The target is an SRPBCC family protein from Corynebacterium.

Target sequence: MEDFQLTVTIDAPVEKVFDAVTNPENWWVRDIEGVAQDEGDVFEVELEDHFSQYRVVEYVENERIVWHVDQTGHADEFNEWNDTDLVFEFAPLVDKPDATELTFTHRGLQDHMEVYTEGTNDWVLYLRESLPALVTEGKGKPREEDN

Starting binder sequence: SLSLEEQADVLIAKQEELLKKVNPKTAEGEKAERILKRRIRIFKKAKKEENQALLAFLVRVLSAESIARIRKRLAAEAAGGGAAQ

Backbone model:
């Protein structure tokens, strides 16, 4: 059983990728209340009938961010995310110092869980498409759940 | 002390009052309108369905402090962006 992990290469400097990650409303979920700019910050992700709260528990500028999933507001769909961590690690590429290797680990989301496939497909979409588009083209594709 | 349902009623009322004052023509106002409408809807749904676990979560997370943060951001935008308001 292993945690979900994804490594992506983004054609931009580490500081630009790092800054983009700390503004999750621009690449992940449009409706976020709160901030993710420093250790101790708290933000709520707000979808139609799913509310979840995250706390920034590690913040090492240009190197590492960890968001702890404090609790989800709809137990049956995302209860396996409770008390998991979203881990972002940043390093410049050795051969291409103006590009970034981003390693994302959803620590506690394991391949035997019911939500694993849907959760991992969502992370692939956001980290391989939305976040790189935000950083390189100036506009990401955050989830927009309107009703 | 207030019951859970009374706490939810207070938070619904606070958000309804703030929603009346939102200027939806600004980016921050448009976002606040979406967030407040969604919050009010889910609070009311949790009450109607007697979903006590969800209601307790909503009261704790979408608290008076969370609402105050929205109010503070809107006031700051009006002072900086609106100048005359």

All structures and binding outcomes described here were computed, and none was measured.

The first step made the swaps I42->Y and L62->F in the binder and was predicted to diminish binding sharply. Both original residues had rested against target F51, and the variant could not be placed reliably on the target. Two larger rings may have crowded that site. The starting design remained the template, the best design so far and the basis for further swaps.

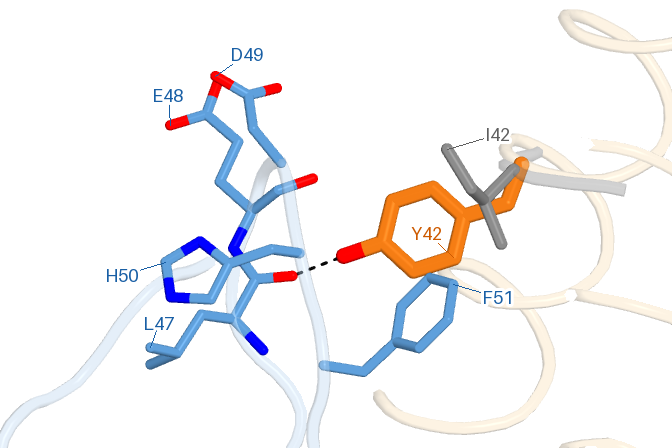
The I42->Y site, with the old side chain in gray, the new one in orange and target residues L47 to F51 in blue. Throughout, dashed lines are the polar contacts of just the one model drawn; the description keeps to bonds found in a majority of the models.

Step 2 paired V61->L with L62->F and left predicted binding about the same. Binder V61 had only grazed target E44 and Q53, whereas leucine lay against both and against target F51. The new ring at 62 kept target F51 and added E46, while binder I35 lost target D31. The template stood, but this tolerance of phenylalanine made tyrosine the likelier problem in the first step.

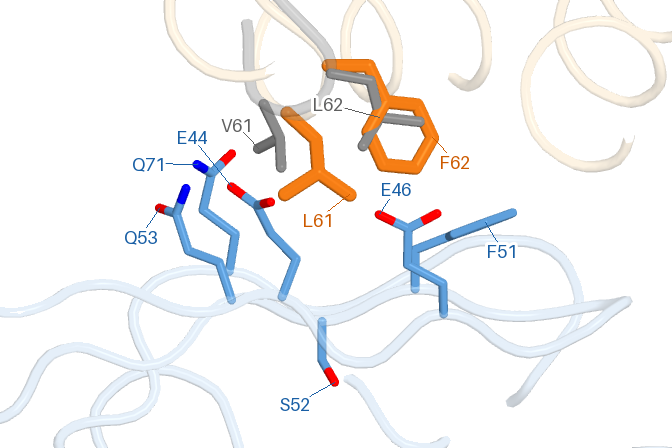
V61->L and L62->F beside target E44, E46, F51 and Q53.

A boost in binding was predicted for step 3, which combined A53->K, L54->V and R60->I in helix 3. Valine reached target A75, where leucine had made no steady contact, and position 53 stayed free of the target. Isoleucine still touched target Q71 but gave up the arginine's hydrogen bond. Elsewhere, binder R38 gained a salt bridge to target E46, and binder R41 lost one to target E48. No single swap could be credited, and all three entered the template.

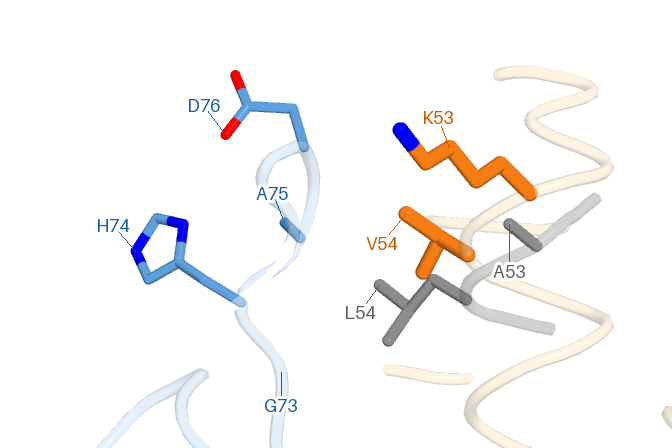
L54->V and A53->K near target G73, H74, A75 and D76.

In step 4, R34->H and R38->K were predicted to diminish binding. Both helix 2 arginines had formed salt bridges with target D31, and R38 also with target E46. The binder shifted, leaving histidine without a partner and lysine at target N23, E25 and V35. Since lysine kept the charge, arginine's reach and forked tip may have mattered too. Neither swap was kept.

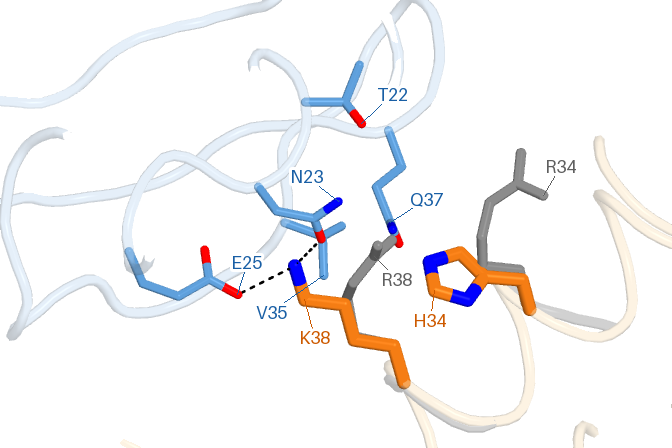
R38->K and R34->H near target N23, E25 and V35, with the old binder overlaid on the new pose.

Step 5 introduced I35->H, V54->M and F57->N, and predicted binding was greatly diminished. In the template, I35 had touched target D31, V54 target A75, and F57 target F51, T72 and G73. No dependable arrangement emerged for the variant, perhaps because two nonpolar contact residues had become polar at once. The template was unchanged.

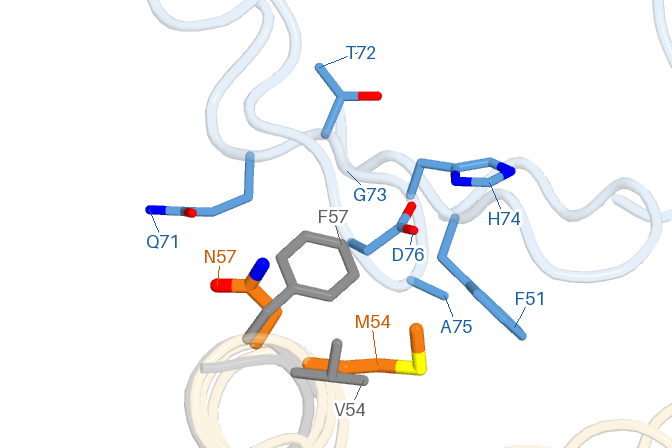
F57->N and V54->M overlaid on the earlier pose, near target F51 and Q71 to D76.

R38->E and L58->M, in step 6, were also predicted to diminish binding severely and were dropped. Binder R38 had bridged target D31 and E46, and binder L58 had leaned on target F51. The variant's placement was uncertain, but a glutamate facing two acidic residues would probably be repelled. The methionine's share could not be separated.

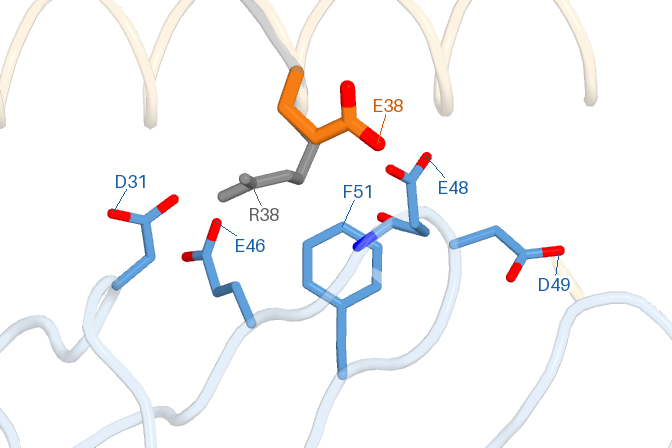
R38->E overlaid on the earlier pose, among target D31, E46, E48, D49 and F51.

Step 7 tried R38->H, R60's replacement I60->H, and R73->N, which greatly diminished predicted binding. Binder I60 had touched target Q71, while the arginines had paired with target D31, E46 and E33. Histidine is mostly uncharged and asparagine is neutral, so weaker attraction along two helices may explain why the variant found no clear position. The template was retained.

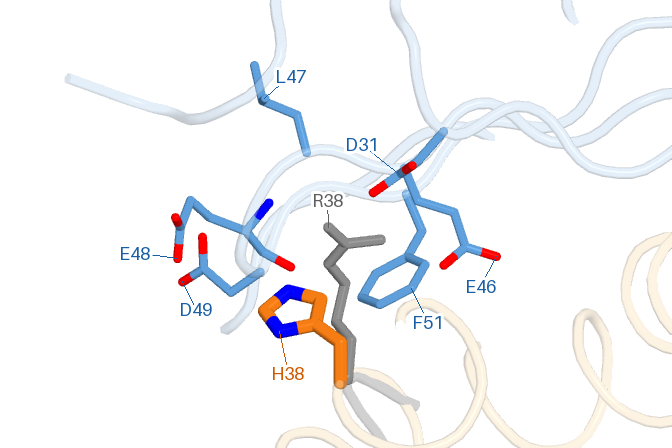
R38->H overlaid on the earlier pose, near target D31, E46 and F51.

With S66->V and R73->E in helix 4, step 8 was predicted to diminish binding markedly. The serine had hydrogen bonded to target E44, and the arginine had formed a salt bridge with target E33. Neither replacement held a contact, and the binder shifted. Valine lacks a hydroxyl and glutamate reverses the charge, so both seemed ill suited to these acidic partners. Both were discarded.

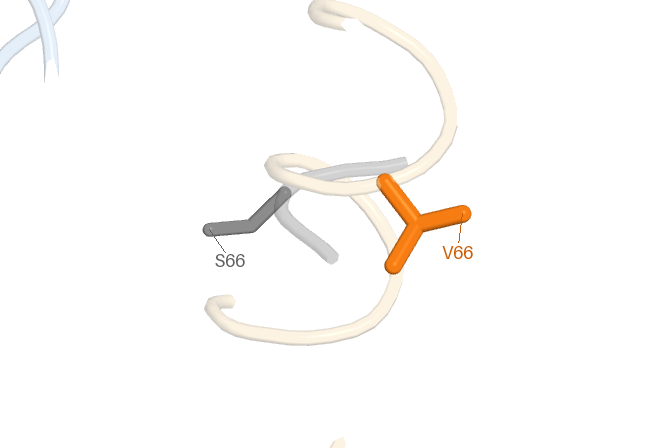
S66->V, with the old binder overlaid on the new pose and no target residue near enough to draw.

Step 9 brought together R39->E, R69->P and R73->D, and modelled binding diminished steeply. The arginines had supplied salt bridges to target E33, E44 and E46, and without them no reliable complex was found. Charge repulsion was a plausible cause, and proline may also have distorted helix 4. The template stayed as it was.

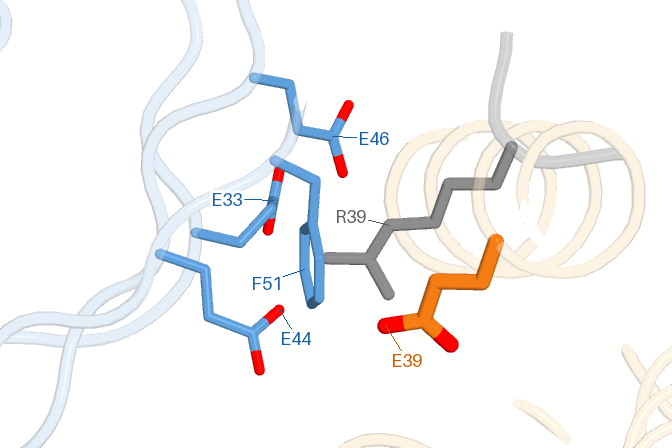
R39->E beside target E33, E44, E46 and F51.

The swaps of step 10, R38->L and L62->F, were predicted to diminish binding greatly and were set aside. Leucine lay against target E46, L47 and E48 but could not replace the salt bridges to target D31 and E46. Phenylalanine touched target E46 and F51, just as it had without apparent harm in step 2, so the missing arginine was the likelier cause.

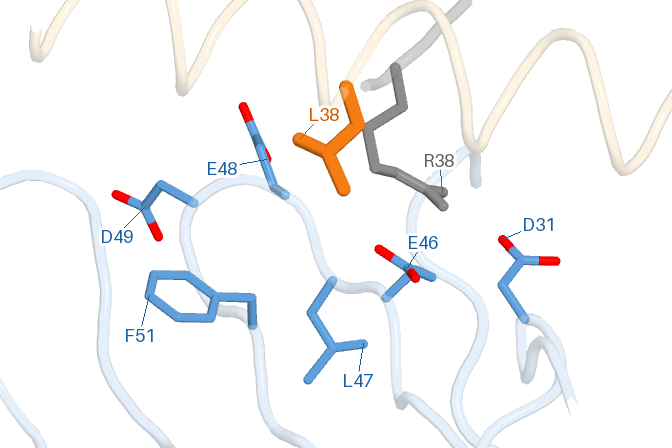
R38->L among target D31, E46, L47, E48 and F51.

Predicted binding hardly moved in step 11, with K14->E, I42->M and F57->K. Position 14 made no steady contact either way. Methionine only brushed the surface, where isoleucine had sat against target D49 and F51, and lysine kept target F51 but lost T72 and G73. New contacts, including binder V61 with target F51, may have compensated. The template was not replaced.

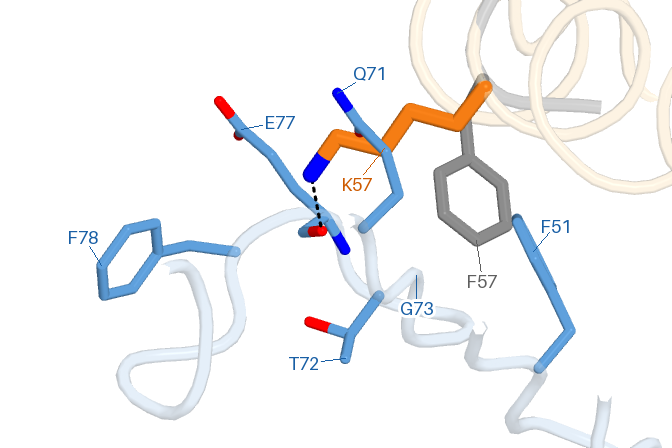
F57->K near target F51, Q71, T72, G73 and E77.

Step 12, F57->L with A64->E, was predicted to boost binding. Leucine retained target F51 while releasing T72 and G73, and position 64 had no steady partner before or after. Binder K45 gained a salt bridge to target D49, and binder V61 met target F51. The contacts of the swapped residues did not explain the gain, though a subtle resettling might have. Both swaps joined the template.

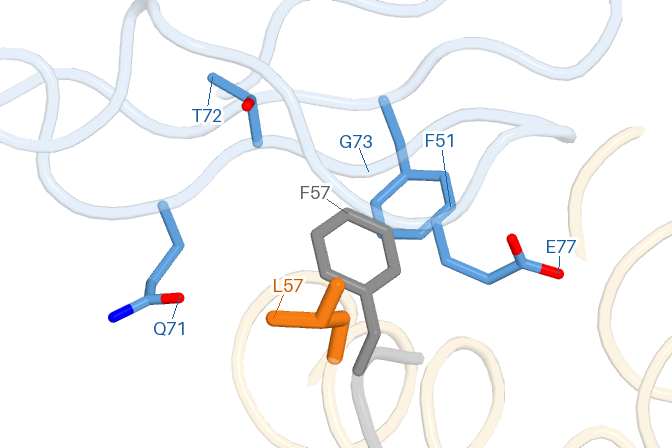
F57->L near target F51, Q71, T72 and G73.

In step 13, L57->R, L58->F and V61->Q heavily diminished computed binding and were not kept. All three original side chains had gathered around target F51, with V61 also touching target Q71. The variant had no trustworthy placement. A charge, a bulkier ring and a polar amide probably disrupted this nonpolar cluster between them.

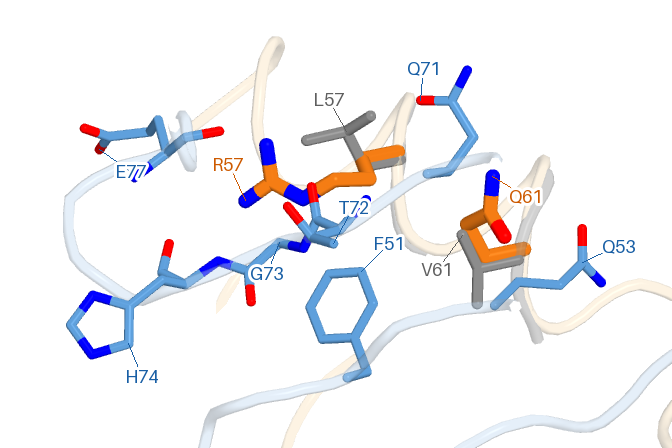
V61->Q and L57->R overlaid on the earlier pose, near target F51, Q53 and Q71.

Step 14 made R39->G, K53->R and L62->A and was predicted to diminish binding drastically. Binder R39 had paired with target E46, binder L62 had covered target E44 and F51, and binder K53 had scarcely reached target E77. No convincing complex resulted. The two shortened side chains were the natural suspects, particularly as glycine also tends to destabilize helices. The template held.

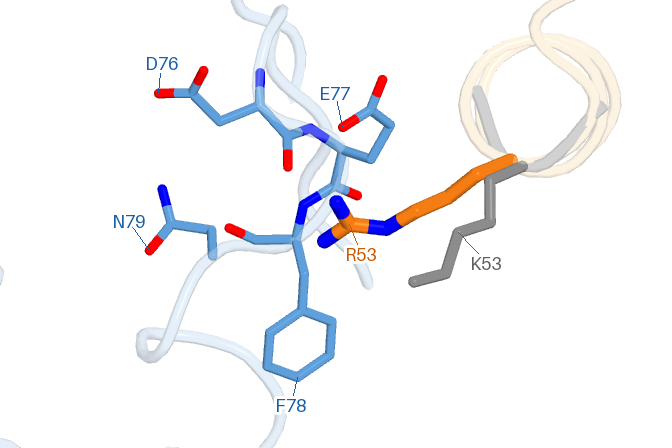
K53->R overlaid on the earlier pose, near target D76 to N79.

For L57->F, L58->I and V61->L, in step 15, the prediction was greatly diminished binding. Position 57 traded target F51 for Q71, T72 and G73, and position 61 kept target F51 while exchanging Q71 for Q53. Isoleucine at 58 lost target F51 and gained nothing. Since binder F57 and L61 had each been tolerated before, isoleucine's branching near the backbone was the most plausible fault, though it was not tested alone. None of the swaps was adopted.

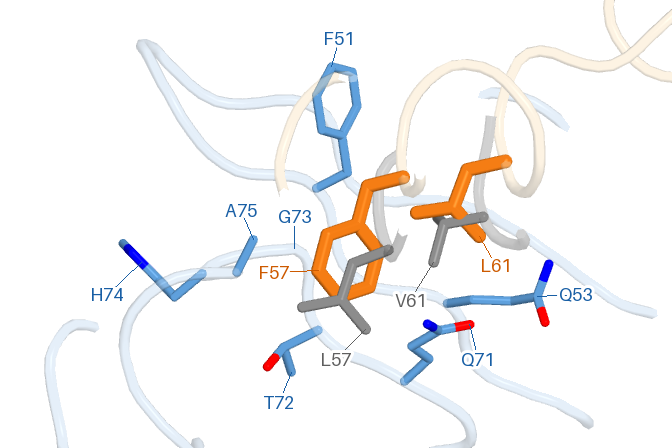
V61->L and L57->F beside target F51, Q53, Q71, T72 and G73.

Step 16 used K45->M and L62->M, which were predicted to diminish binding by a wide margin. Target D49 lost its salt bridges to both K45 and R41 of the binder, and methionine at 62 kept target F51 but not E44. Either the lost charge pairs or the more flexible side chain at 62 could have been responsible. The template carried on unchanged.

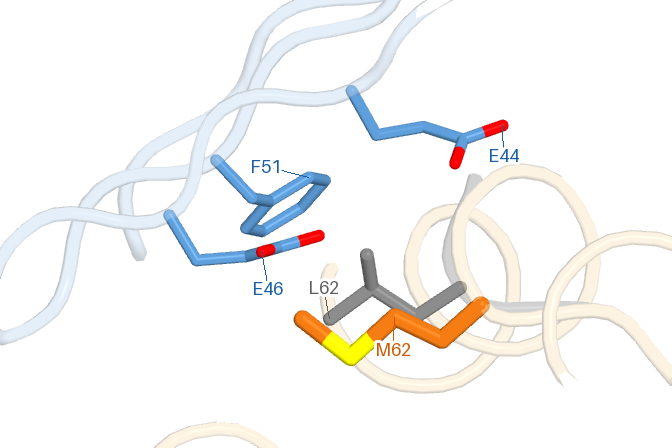
L62->M beside target E44, E46 and F51.

V61->M and L62->R, in step 17, sharply diminished predicted binding and were rejected. Both original residues had lain against target F51, and the variant could not be positioned with confidence. Although target E44 was nearby, the binder loop at 62 seemed to need a nonpolar side chain more than another positive charge.

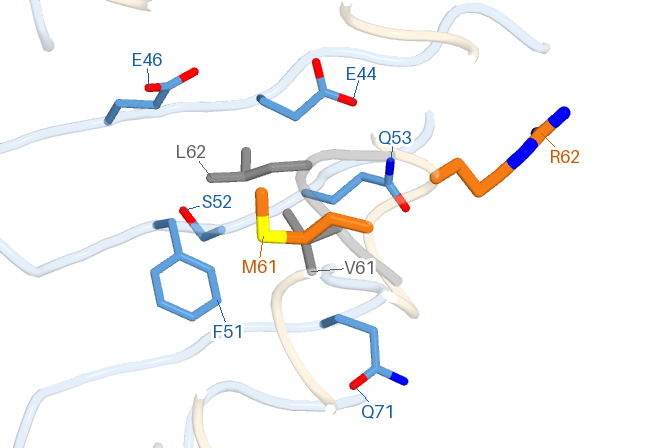
V61->M and L62->R overlaid on the earlier pose, near target E44, E46, F51 and Q53.

Step 18 combined I42->V, V54->F and L57->F and was predicted to boost binding. Valine kept target D49 and added F51. The ring at 54 settled against target H74 and A75, where valine had made only glancing contact, and the ring at 57 extended from target F51 to Q71, T72 and G73. Binder R38 gained target F51 as binder V61 lost it. Broader coverage of the target's strand and adjoining loop may have helped, but no swap was isolated. All three were carried forward.

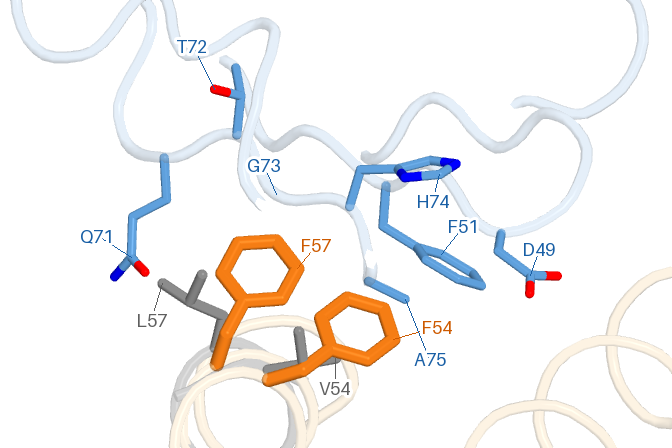
L57->F and V54->F near target F51 and Q71 to A75.

This was the best design overall, predicted to bind far better than the start. Its net swaps were I42->V, A53->K, L54->F, R60->I and A64->E.

Final binder sequence: SLSLEEQADVLIAKQEELLKKVNPKTAEGEKAERILKRRIRVFKKAKKEENQKFLAFLVIVLSEESIARIRKRLAAEAAGGGAAQ

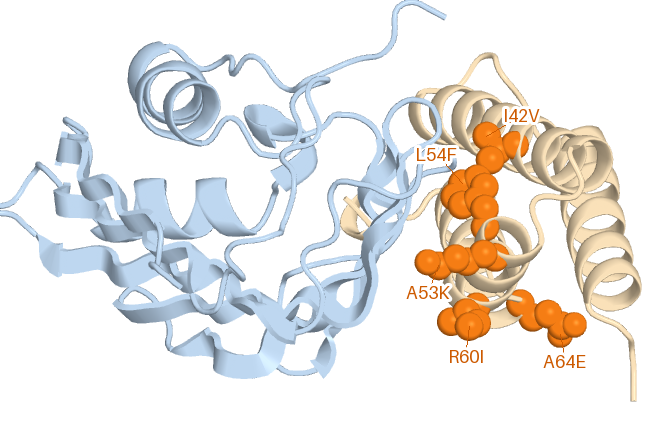
The whole final complex, with the target in pale blue, the binder in pale orange and side chains that differ from the start as orange spheres.

The predictions favored a binder that met this acidic target with positive charge: R34 and R38 at target D31, R38 and R39 at target E46, R39 and R69 at target E44, R73 at target E33, and R41 or K45 near target D49. Binder S66 added a hydrogen bond to target E44. Every variant lacking R38 fared worse, although each carried other swaps too.

Around target F51 they favored nonpolar side chains of fitting shape: valine or isoleucine at binder position 42, and leucine at 58 and 62, with valine close by at 61. Phenylalanines at 54 and 57 covered target Q71 to A75 in the best design, though 57 also accepted other residues. The predictions went against variants that neutralized or reversed the salt-bridging charges, replaced binder L58, or put polar side chains at binder positions 61 or 62.